# Reading a nanobody interface on a putative Planktothrix transposase, one mutation at a time

The target is a putative transposase from Planktothrix, possibly only one domain of it: MKRQWEPEELIEQFTLTEAERTLLANKTGASRLGFAVLLKCFCQDAQFPVKKQEIPKSVISYIARQVEVSPSEWHHYSESFNFKESR

The starting nanobody, numbered like the target straight along the chain: QVQLQESGGGLVQAGGSLRLSCAASGRTPSIPSDGWFRQAPGKEREFVAAIGVFGGRTYDADSVKGRFAISRDNAKNTVYLQMNSLKPEDTAVYYCAAVLKGERPGRRYNNIYWGQGTQVTVSS

Predicted complex (target, then binder):
Amino acid sequence: MKRQWEPEELIEQFTLTEAERTLLANKTGASRLGFAVLLKCFCQDAQFPVKKQEIPKSVISYIARQVEVSPSEWHHYSESFNFKESR
Amino acid sequence: QVQLQESGGGLVQAGGSLRLSCAASGRTPSIPSDGWFRQAPGKEREFVAAIGVFGGRTYDADSVKGRFAISRDNAKNTVYLQMNSLKPEDTAVYYCAAVLKGERPGRRYNNIYWGQGTQVTVSS
Repeated sequence: MKRQWEPEELIEQFTLTEAERTLLANKTGASRLGFAVLLKCFCQDAQFPVKKQEIPKSVISYIARQVEVSPSEWHHYSESFNFKESR
Repeated sequence: QVQLQESGGGLVQAGGSLRLSCAASGRTPSIPSDGWFRQAPGKEREFVAAIGVFGGRTYDADSVKGRFAISRDNAKNTVYLQMNSLKPEDTAVYYCAAVLKGERPGRRYNNIYWGQGTQVTVSS
């Protein structure tokens, strides 16, 4: 995932749809933010991070505002992202 | 326009294996990524596995790591989920998901398109 996003790009690429918001219905806190980030990574050609730090803070903050969760909850999301490259 | 058809679900004993299939048909000009999600009775939908554009990268949830493997046959436009060492807690409806790039005048976006779901039941 690229490291810098212009505000227009954040809006275009990381705004949750109504359908995506429905999938968050009963999730709260870190699980709510973590699942929202996961959905948007899935939408980005399945560009899941190898490490949580690979996702720029601007992206995390933008998503966190939409789901009404503190961006700091990202550090508490405990699900590991397990990657395999098929090269 | 895109249709996702899941198959391969059923009843299996713990320790067994199943292979789920998800065939995409209709107009599919670009499918950047495919994935599998599941939803057990009384629980929220959760991510299971994803495969990126052209099969270059895969991702598995912690709960299924080492037991499930996602793959894609681009010639058949079909995504698979190989499920091994099945446990009763894997019992759920499994949903195929595909990301499609949508375009409208003045607007671009990616949408997640969902299959109807296939039931997997793992008995002890």

Every structure here is a computed model, and every verdict on binding is derived from how the interfaces in those models score, not from a measurement.

## 1. I112L

I112 sits in CDR3 of the binder, which is the starting nanobody and the first reference. State whether I112L is favourable or unfavourable for binding.

Neither; it is predicted to be neutral, and the reference stays as it was. I112 rests on target L39, F42 and C43. L112 keeps F42 but trades the other two for E20, and elsewhere the salt bridge between binder R57 and target E85 disappears. Leucine and isoleucine are equally large and greasy, which probably explains why so little changes.

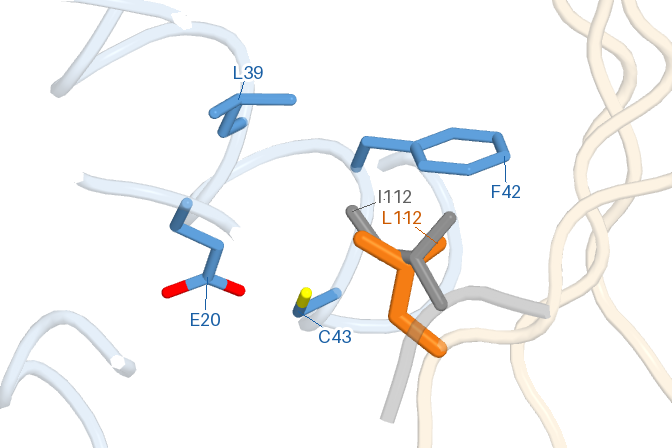
Close-up of I112L, with the old side chain in gray, the new one in orange and target residues E20, L39, F42 and C43 in blue. The close-ups each come from a single predicted structure, whose polar contacts are dashed; the text goes by what most predictions agree on, which may be fewer bonds.

## 2. G52V + G56N

Both glycines lie in CDR2. Is the G52V + G56N variant a stronger or weaker binder than the reference?

Neither; the model puts it about level, so the glycines stay. G52 has only marginal contact with target D45 and A46, and V52 does no better. At 56 the backbone pairs with the backbone of target S86, and N56 keeps that pairing while its side chain adds some contact with S86. The R57–E85 salt bridge is lost. The likely reason for the flat result is that the main contact here belongs to the backbone, which both residues can supply.

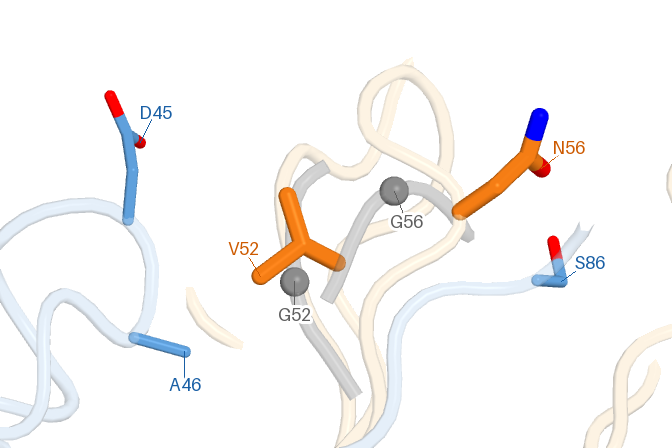
Close-up of G52V and G56N, with target residues D45, A46 and S86.

## 3. N110F

N110 is in CDR3, where its side chain hydrogen-bonds to the backbone of target C43 and lies against that residue. Answer with up, down or flat: how does N110F affect binding?

Down, and by a large predicted margin; N110 is kept. F110 only grazes target Q13 and C43. Two contacts appear elsewhere, from binder S33 to the backbone of A46 and from I112 to E20, but they do not rescue the design. A plausible reading is that the ring is too bulky to settle at this spot.

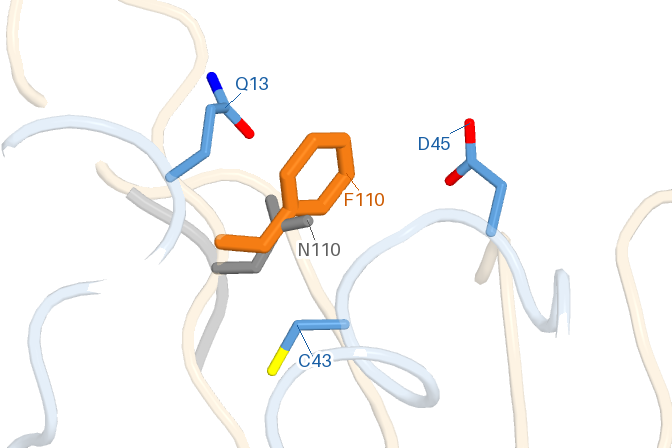
Close-up of N110F, with target residues Q13, C43 and D45.

## 4. G52L + Y59R

This step changes two CDR2 positions: G52, at the edge of target D45 and A46, and Y59, whose ring lies against target F48 and F83. State whether G52L + Y59R is favourable or unfavourable for binding.

Unfavourable, according to the prediction, and neither mutation is kept. The contacts do not look poorer: L52 now reaches F48, while R59 touches F48, F81 and F83 and hydrogen-bonds to the backbone of P49. One possible reason is that a charged arginine suits this cluster of phenylalanines less well than an aromatic ring. The two mutations came together, though, so the loss cannot be pinned on either.

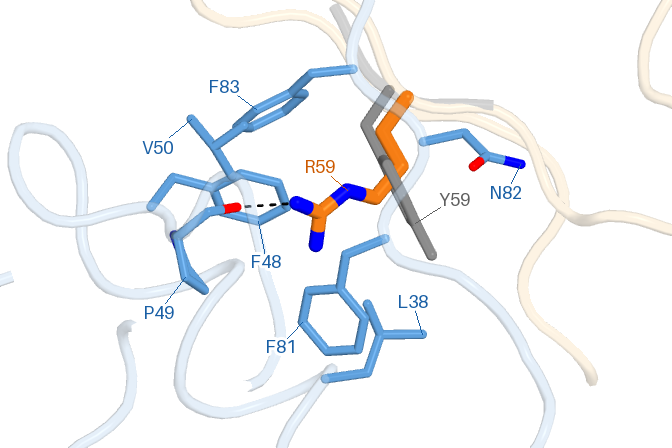
Close-up of Y59R, with target residues L38, F48, P49, V50, F81, N82 and F83.

## 5. Y59D

Here Y59 changes alone, to a short, negatively charged residue. Is the Y59D variant a stronger or weaker binder than the reference?

Weaker, and much weaker in the prediction; Y59 stays. D59 still lies near target F48 and F83, and binder S33 even gains a hydrogen bond to the backbone of A46, so a tally of contacts would miss the problem. The likely issue is the kind of contact: a small charged group offers two phenylalanines far less than a tyrosine ring does.

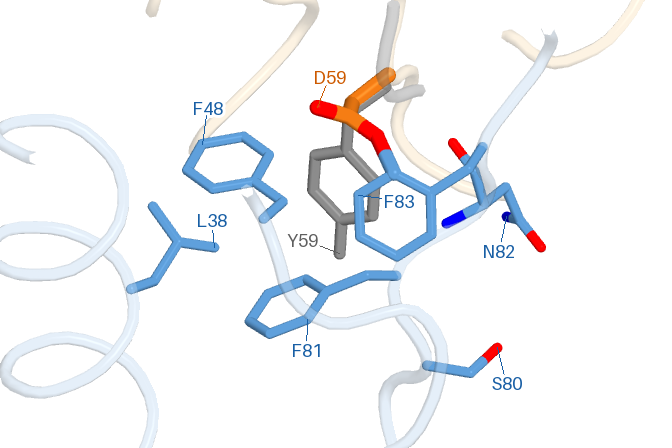
Close-up of Y59D, with target residues L38, F48, S80, F81, N82 and F83.

## 6. T58V + V99I

T58, in CDR2, pairs through its backbone with the backbone of target K84. V99, in CDR3, sits against target F42 and C43. Answer with up, down or flat: how does T58V + V99I affect binding?

Down, with a large predicted drop, and the reference is unchanged. The model no longer places this variant reliably on the target, so there are no new contacts to interpret. Both replacements look mild on paper, and nothing here shows which one does the damage, or why.

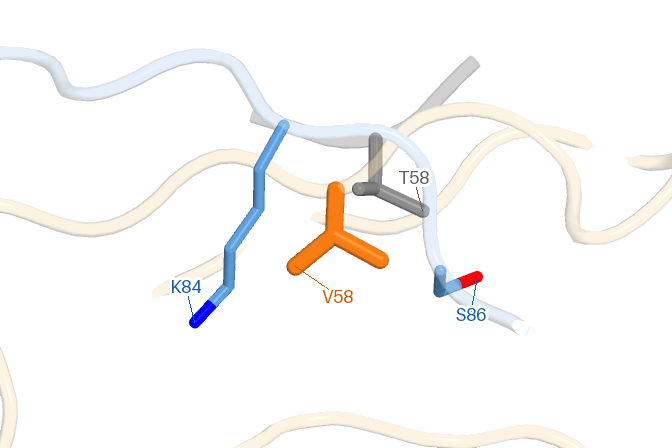
Close-up of T58V, with target residues K84 and S86.

## 7. L100A

L100 is in CDR3 and has no lasting contact with the target. State whether L100A is favourable or unfavourable for binding.

Favourable, as predicted, and L100A is carried forward into the reference. A100 does not touch the target either. The differences lie in CDR2, where the backbone of binder V53 now hydrogen-bonds to target D45 and R57 switches its salt bridge from E85 to D45. How trimming a distant leucine would bring this about is not clear from the contacts.

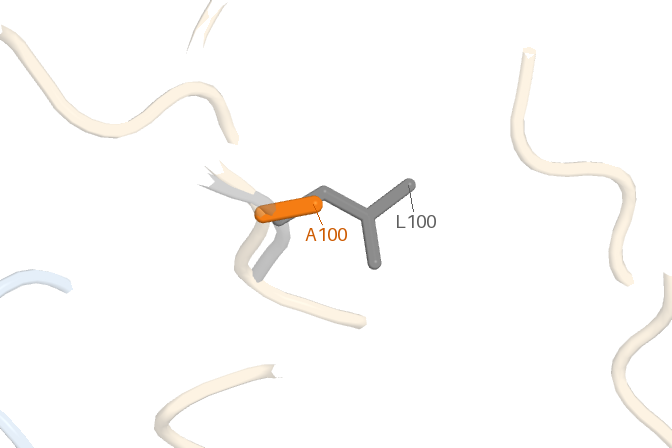
Close-up of L100A, where no target residue is close enough to be drawn.

## 8. S33V + T58I

The side chain of S33, in CDR1, hydrogen-bonds to the backbone of target F42 and lies against F42, D45 and A46. T58 is the CDR2 residue paired with K84. Is the S33V + T58I variant a stronger or weaker binder than the reference?

Weaker, the model predicts, so both residues stay. V33 keeps its neighbours but cannot make the hydrogen bond. I58 keeps the backbone pairing and adds contact with K84 and S86. Backbone hydrogen bonds from binder R45 to K27 and from D62 to E79 also go. Losing serine's polar contact may matter, but the two mutations were not separated.

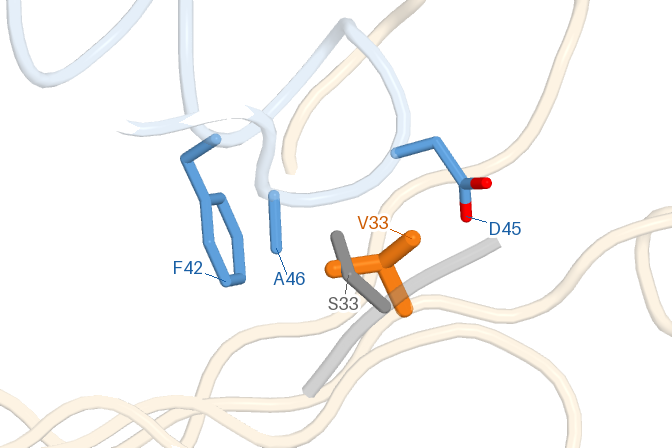
Close-up of S33V, with target residues F42, D45 and A46.

## 9. N110G

Position 110 returns, this time with its side chain removed. In the current reference, N110 hydrogen-bonds to the backbone of target C43. Answer with up, down or flat: how does N110G affect binding?

Flat, by prediction; N110 remains. G110 hardly contacts C43, and the D45 contacts of binder V53 and R57 vanish, as does a backbone hydrogen bond from R108 to Q13. Against that, Y59 gains a hydrogen bond to the backbone of A46, A61 gains one from its own backbone to N82, and Y109 moves against Q13. These gains and losses may roughly cancel.

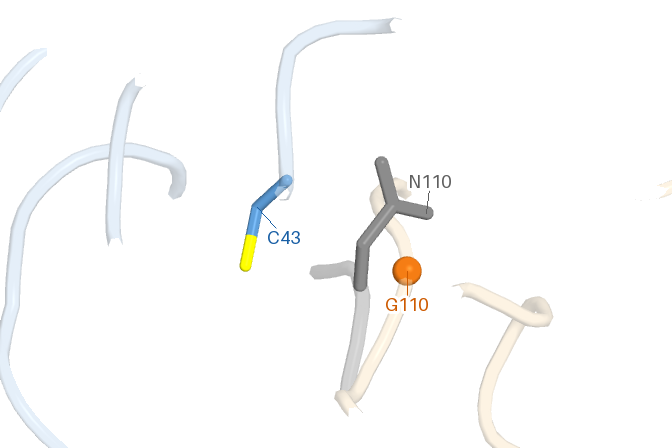
Close-up of N110G, with target residue C43.

## 10. G52S + N110P

One mutation is in CDR2, near target D45 and A46; the other is in CDR3, beside C43. State whether G52S + N110P is favourable or unfavourable for binding.

Favourable, in the model's estimate, and both mutations join the reference. The side chain of S52 hydrogen-bonds to the backbone of D45, a contact glycine cannot make. P110 gives up asparagine's hydrogen bond but lies against Q13 and C43. The design improves despite losing the D45 contacts of V53 and R57 and a salt bridge between D60 and K84. Each new residue offers a plausible benefit, but the pair shares the credit.

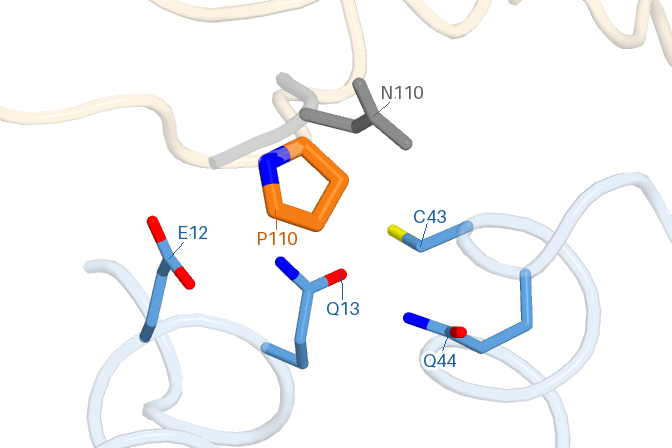
Close-up of N110P, with target residues E12, Q13, C43 and Q44.

## 11. P110N

This step puts asparagine back at 110 while S52 stays. Is the P110N variant a stronger or weaker binder than the reference?

Weaker, on the prediction, so P110 stays. N110 regains its hydrogen bond to the backbone of C43 and still touches that residue, but contact with Q13 is gone. This isolates the proline: with S52 in place, it is favoured over asparagine. Its compact, nonpolar surface against Q13 and C43 may be worth more than the single hydrogen bond.

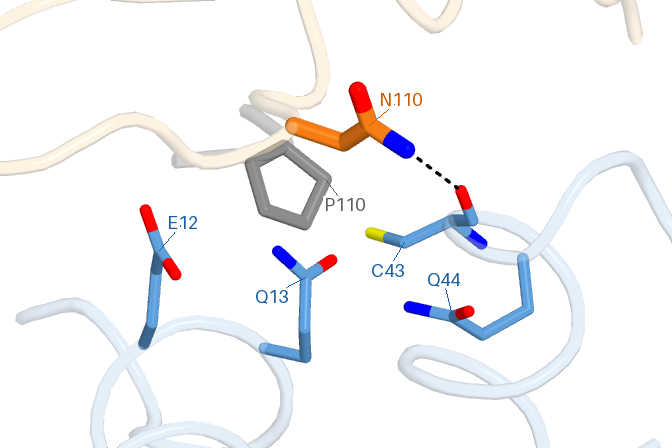
Close-up of P110N, with target residues E12, Q13, C43 and Q44.

## 12. P32S + K101R

P32, in CDR1, leans on target D45. K101, in CDR3, has no steady partner on the target. Answer with up, down or flat: how does P32S + K101R affect binding?

Up, the model suggests, and both mutations are carried forward. S32 has less contact with D45 than proline had. R101 hydrogen-bonds to Q13 and to the backbone of C43, and binder I112 now also reaches E20. Arginine's long polar side chain is a reasonable candidate for the gain, but the mutations were made together, so that is unproven.

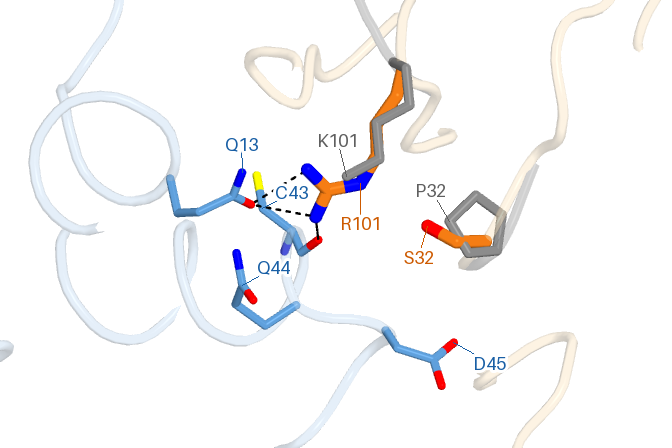
Close-up of P32S and K101R, with target residues Q13, C43, Q44 and D45.

## 13. S52K + R108Q

S52 holds the backbone of target D45 through its side chain. R108, in CDR3, uses its own backbone to hydrogen-bond to E12 and Q13. State whether S52K + R108Q is favourable or unfavourable for binding.

Unfavourable, with a large predicted loss; the reference keeps S52 and R108. K52 lies against D45 but no longer hydrogen-bonds to its backbone, and Q108 barely meets Q13. S33 also loses its bond to F42, P110 its contact with Q13, and I112 its contact with E20. The opposite charges of K52 and D45 evidently do not make up for this wider loosening, whichever mutation starts it.

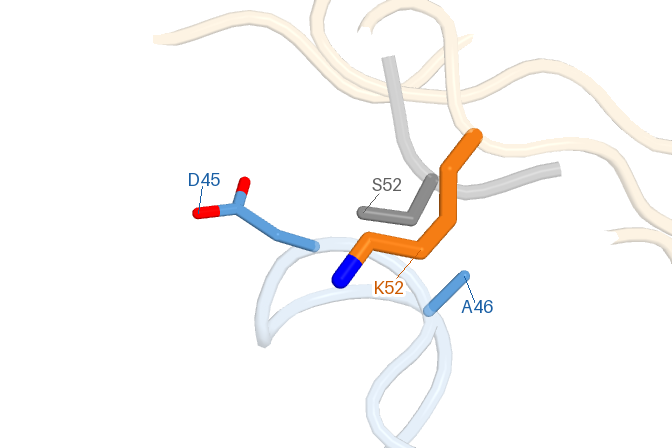
Close-up of S52K, with target residues D45 and A46.

## 14. R101T

R101 hydrogen-bonds to target Q13 and to the backbone of C43; threonine is much shorter. Is the R101T variant a stronger or weaker binder than the reference?

Neither; it is predicted to be about on par, and R101 stays. T101 has no steady contact with the target, so both hydrogen bonds vanish at little apparent cost. Perhaps they are worth little at an exposed, polar edge. Either way, the result cautions against crediting R101's contacts for the gain seen with P32S + K101R.

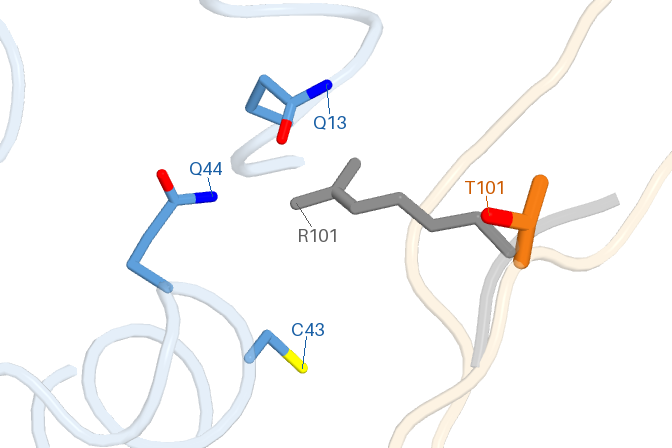
Close-up of R101T, with target residues Q13, C43 and Q44.

## 15. A50S + R107S

A50, in CDR2, fits against target F42 and F48. R107, in CDR3, is only marginally in contact with E12. Answer with up, down or flat: how does A50S + R107S affect binding?

Down, by prediction, and both residues stay. S50 touches the same two phenylalanines, while S107 leaves E12 altogether. Binder E44 swaps its salt bridge with K27 for a hydrogen bond to the backbone of N26, F47 loses F81, and D62 gains contacts with E79 and S80. A polar group facing two aromatic rings may be part of the cost, but the pair was not split.

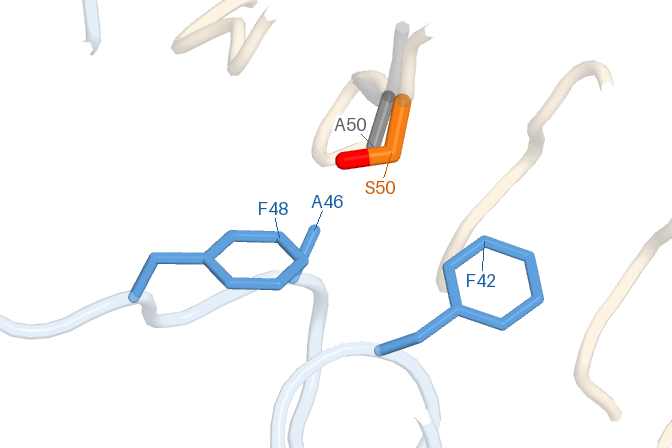
Close-up of A50S, with target residues F42, A46 and F48.

## 16. S32W + S33H

These neighbours are in CDR1. S32 only skims target D45, while S33 hydrogen-bonds to the backbone of F42 and lies against F42 and A46. State whether S32W + S33H is favourable or unfavourable for binding.

Unfavourable, and strongly so in the prediction; both serines stay. The new residues make plenty of contact: W32 covers C43, Q44 and D45, and H33 hydrogen-bonds to the backbone of F42 and A46. Binder F54 also gains contacts around D45, A46 and Q47. But F47 loses F48, S52 loses D45 and R101 loses Q13. Two large side chains probably crowd the loop and disturb its neighbours.

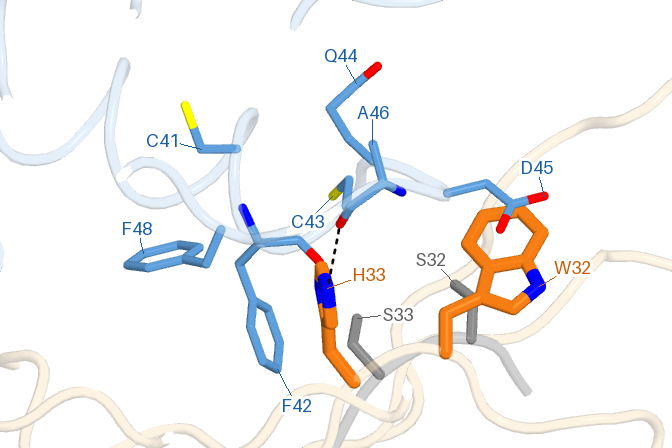
Close-up of S32W and S33H, with target residues C41, F42, C43, Q44, D45, A46 and F48.

## 17. G35R

G35, also in CDR1, lies right by target F42 with no side chain of its own. Is the G35R variant a stronger or weaker binder than the reference?

Weaker, by a wide predicted margin, so G35 stays. The model gives no trustworthy placement for this variant, so its contacts cannot be read. The likely trouble is size and charge: arginine puts a long, charged side chain where there was none, next to a greasy part of the target.

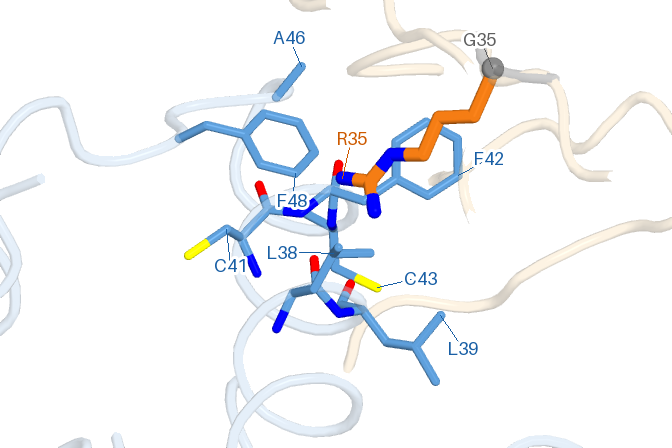
Close-up of G35R laid onto the earlier design's pose, with target residues L38, L39, C41, F42, C43, A46 and F48.

## 18. P110R

P110 rests against target Q13 and C43, and arginine would be longer and charged. Answer with up, down or flat: how does P110R affect binding?

Down, the prediction says, and P110 is kept. R110 makes only slight contact with Q13, C43 and Q44, and nearby R101 loses its hydrogen bond to Q13. A long, charged side chain seems a poor substitute for a compact one here.

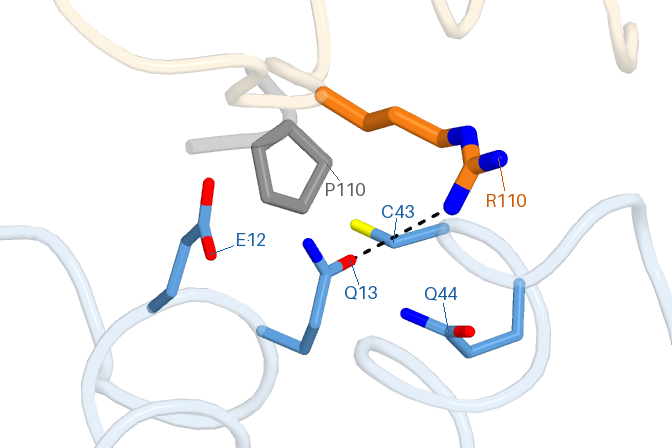
Close-up of P110R, with target residues E12, Q13, C43 and Q44.

## The design that comes out ahead

The best design overall is the reference that enters the last step, carrying L100A, G52S, N110P, P32S and K101R. It is predicted to be far better than the starting nanobody: QVQLQESGGGLVQAGGSLRLSCAASGRTPSISSDGWFRQAPGKEREFVAAISVFGGRTYDADSVKGRFAISRDNAKNTVYLQMNSLKPEDTAVYYCAAVARGERPGRRYPNIYWGQGTQVTVSS

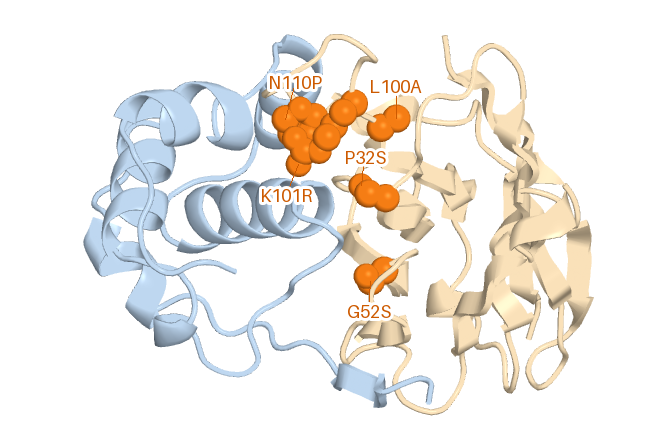
The whole final complex, with the target in pale blue, the binder in pale orange and the side chains that differ from the start as orange spheres.

## What this target wants from a binder

The predictions favour a snug, largely nonpolar centre with polar contacts around it. Target L38, L39, F42, F48 and F83 form the greasy part, met by binder F37, F47, A50, Y59, V99 and I112. Position 59 favours an aromatic side chain: aspartate alone is heavily penalised, and arginine fared poorly alongside G52L. Position 112 tolerates either isoleucine or leucine. Alanine at 50 and glycine at 35 look like the safe choices, though the evidence at 50 comes from a paired change.

Position 110 favours something compact. Proline beats asparagine directly, asparagine and glycine were level in an earlier background, and phenylalanine and arginine both lose ground. At 52, a small polar serine that can reach the backbone of D45 is favoured, though its gain arrived together with N110P. Serine at 33 also looks worth keeping, with the same caution, since both of its replacements came with a partner.

Along the edge, the backbones of binder G56, T58 and D60 pair with target S86, K84 and N82. Asparagine at 56 was harmless alongside G52V, whereas both changes at 58 came in pairs that lost. The final model also keeps salt bridges from E44 to K27 and from R57 to E85, which no step tested directly.

What the predictions advise against is bulk in CDR1, charge against the phenylalanines, and trust in contact counts alone. R101 gains hydrogen bonds that threonine can apparently do without, while L100A helps without touching the target at all.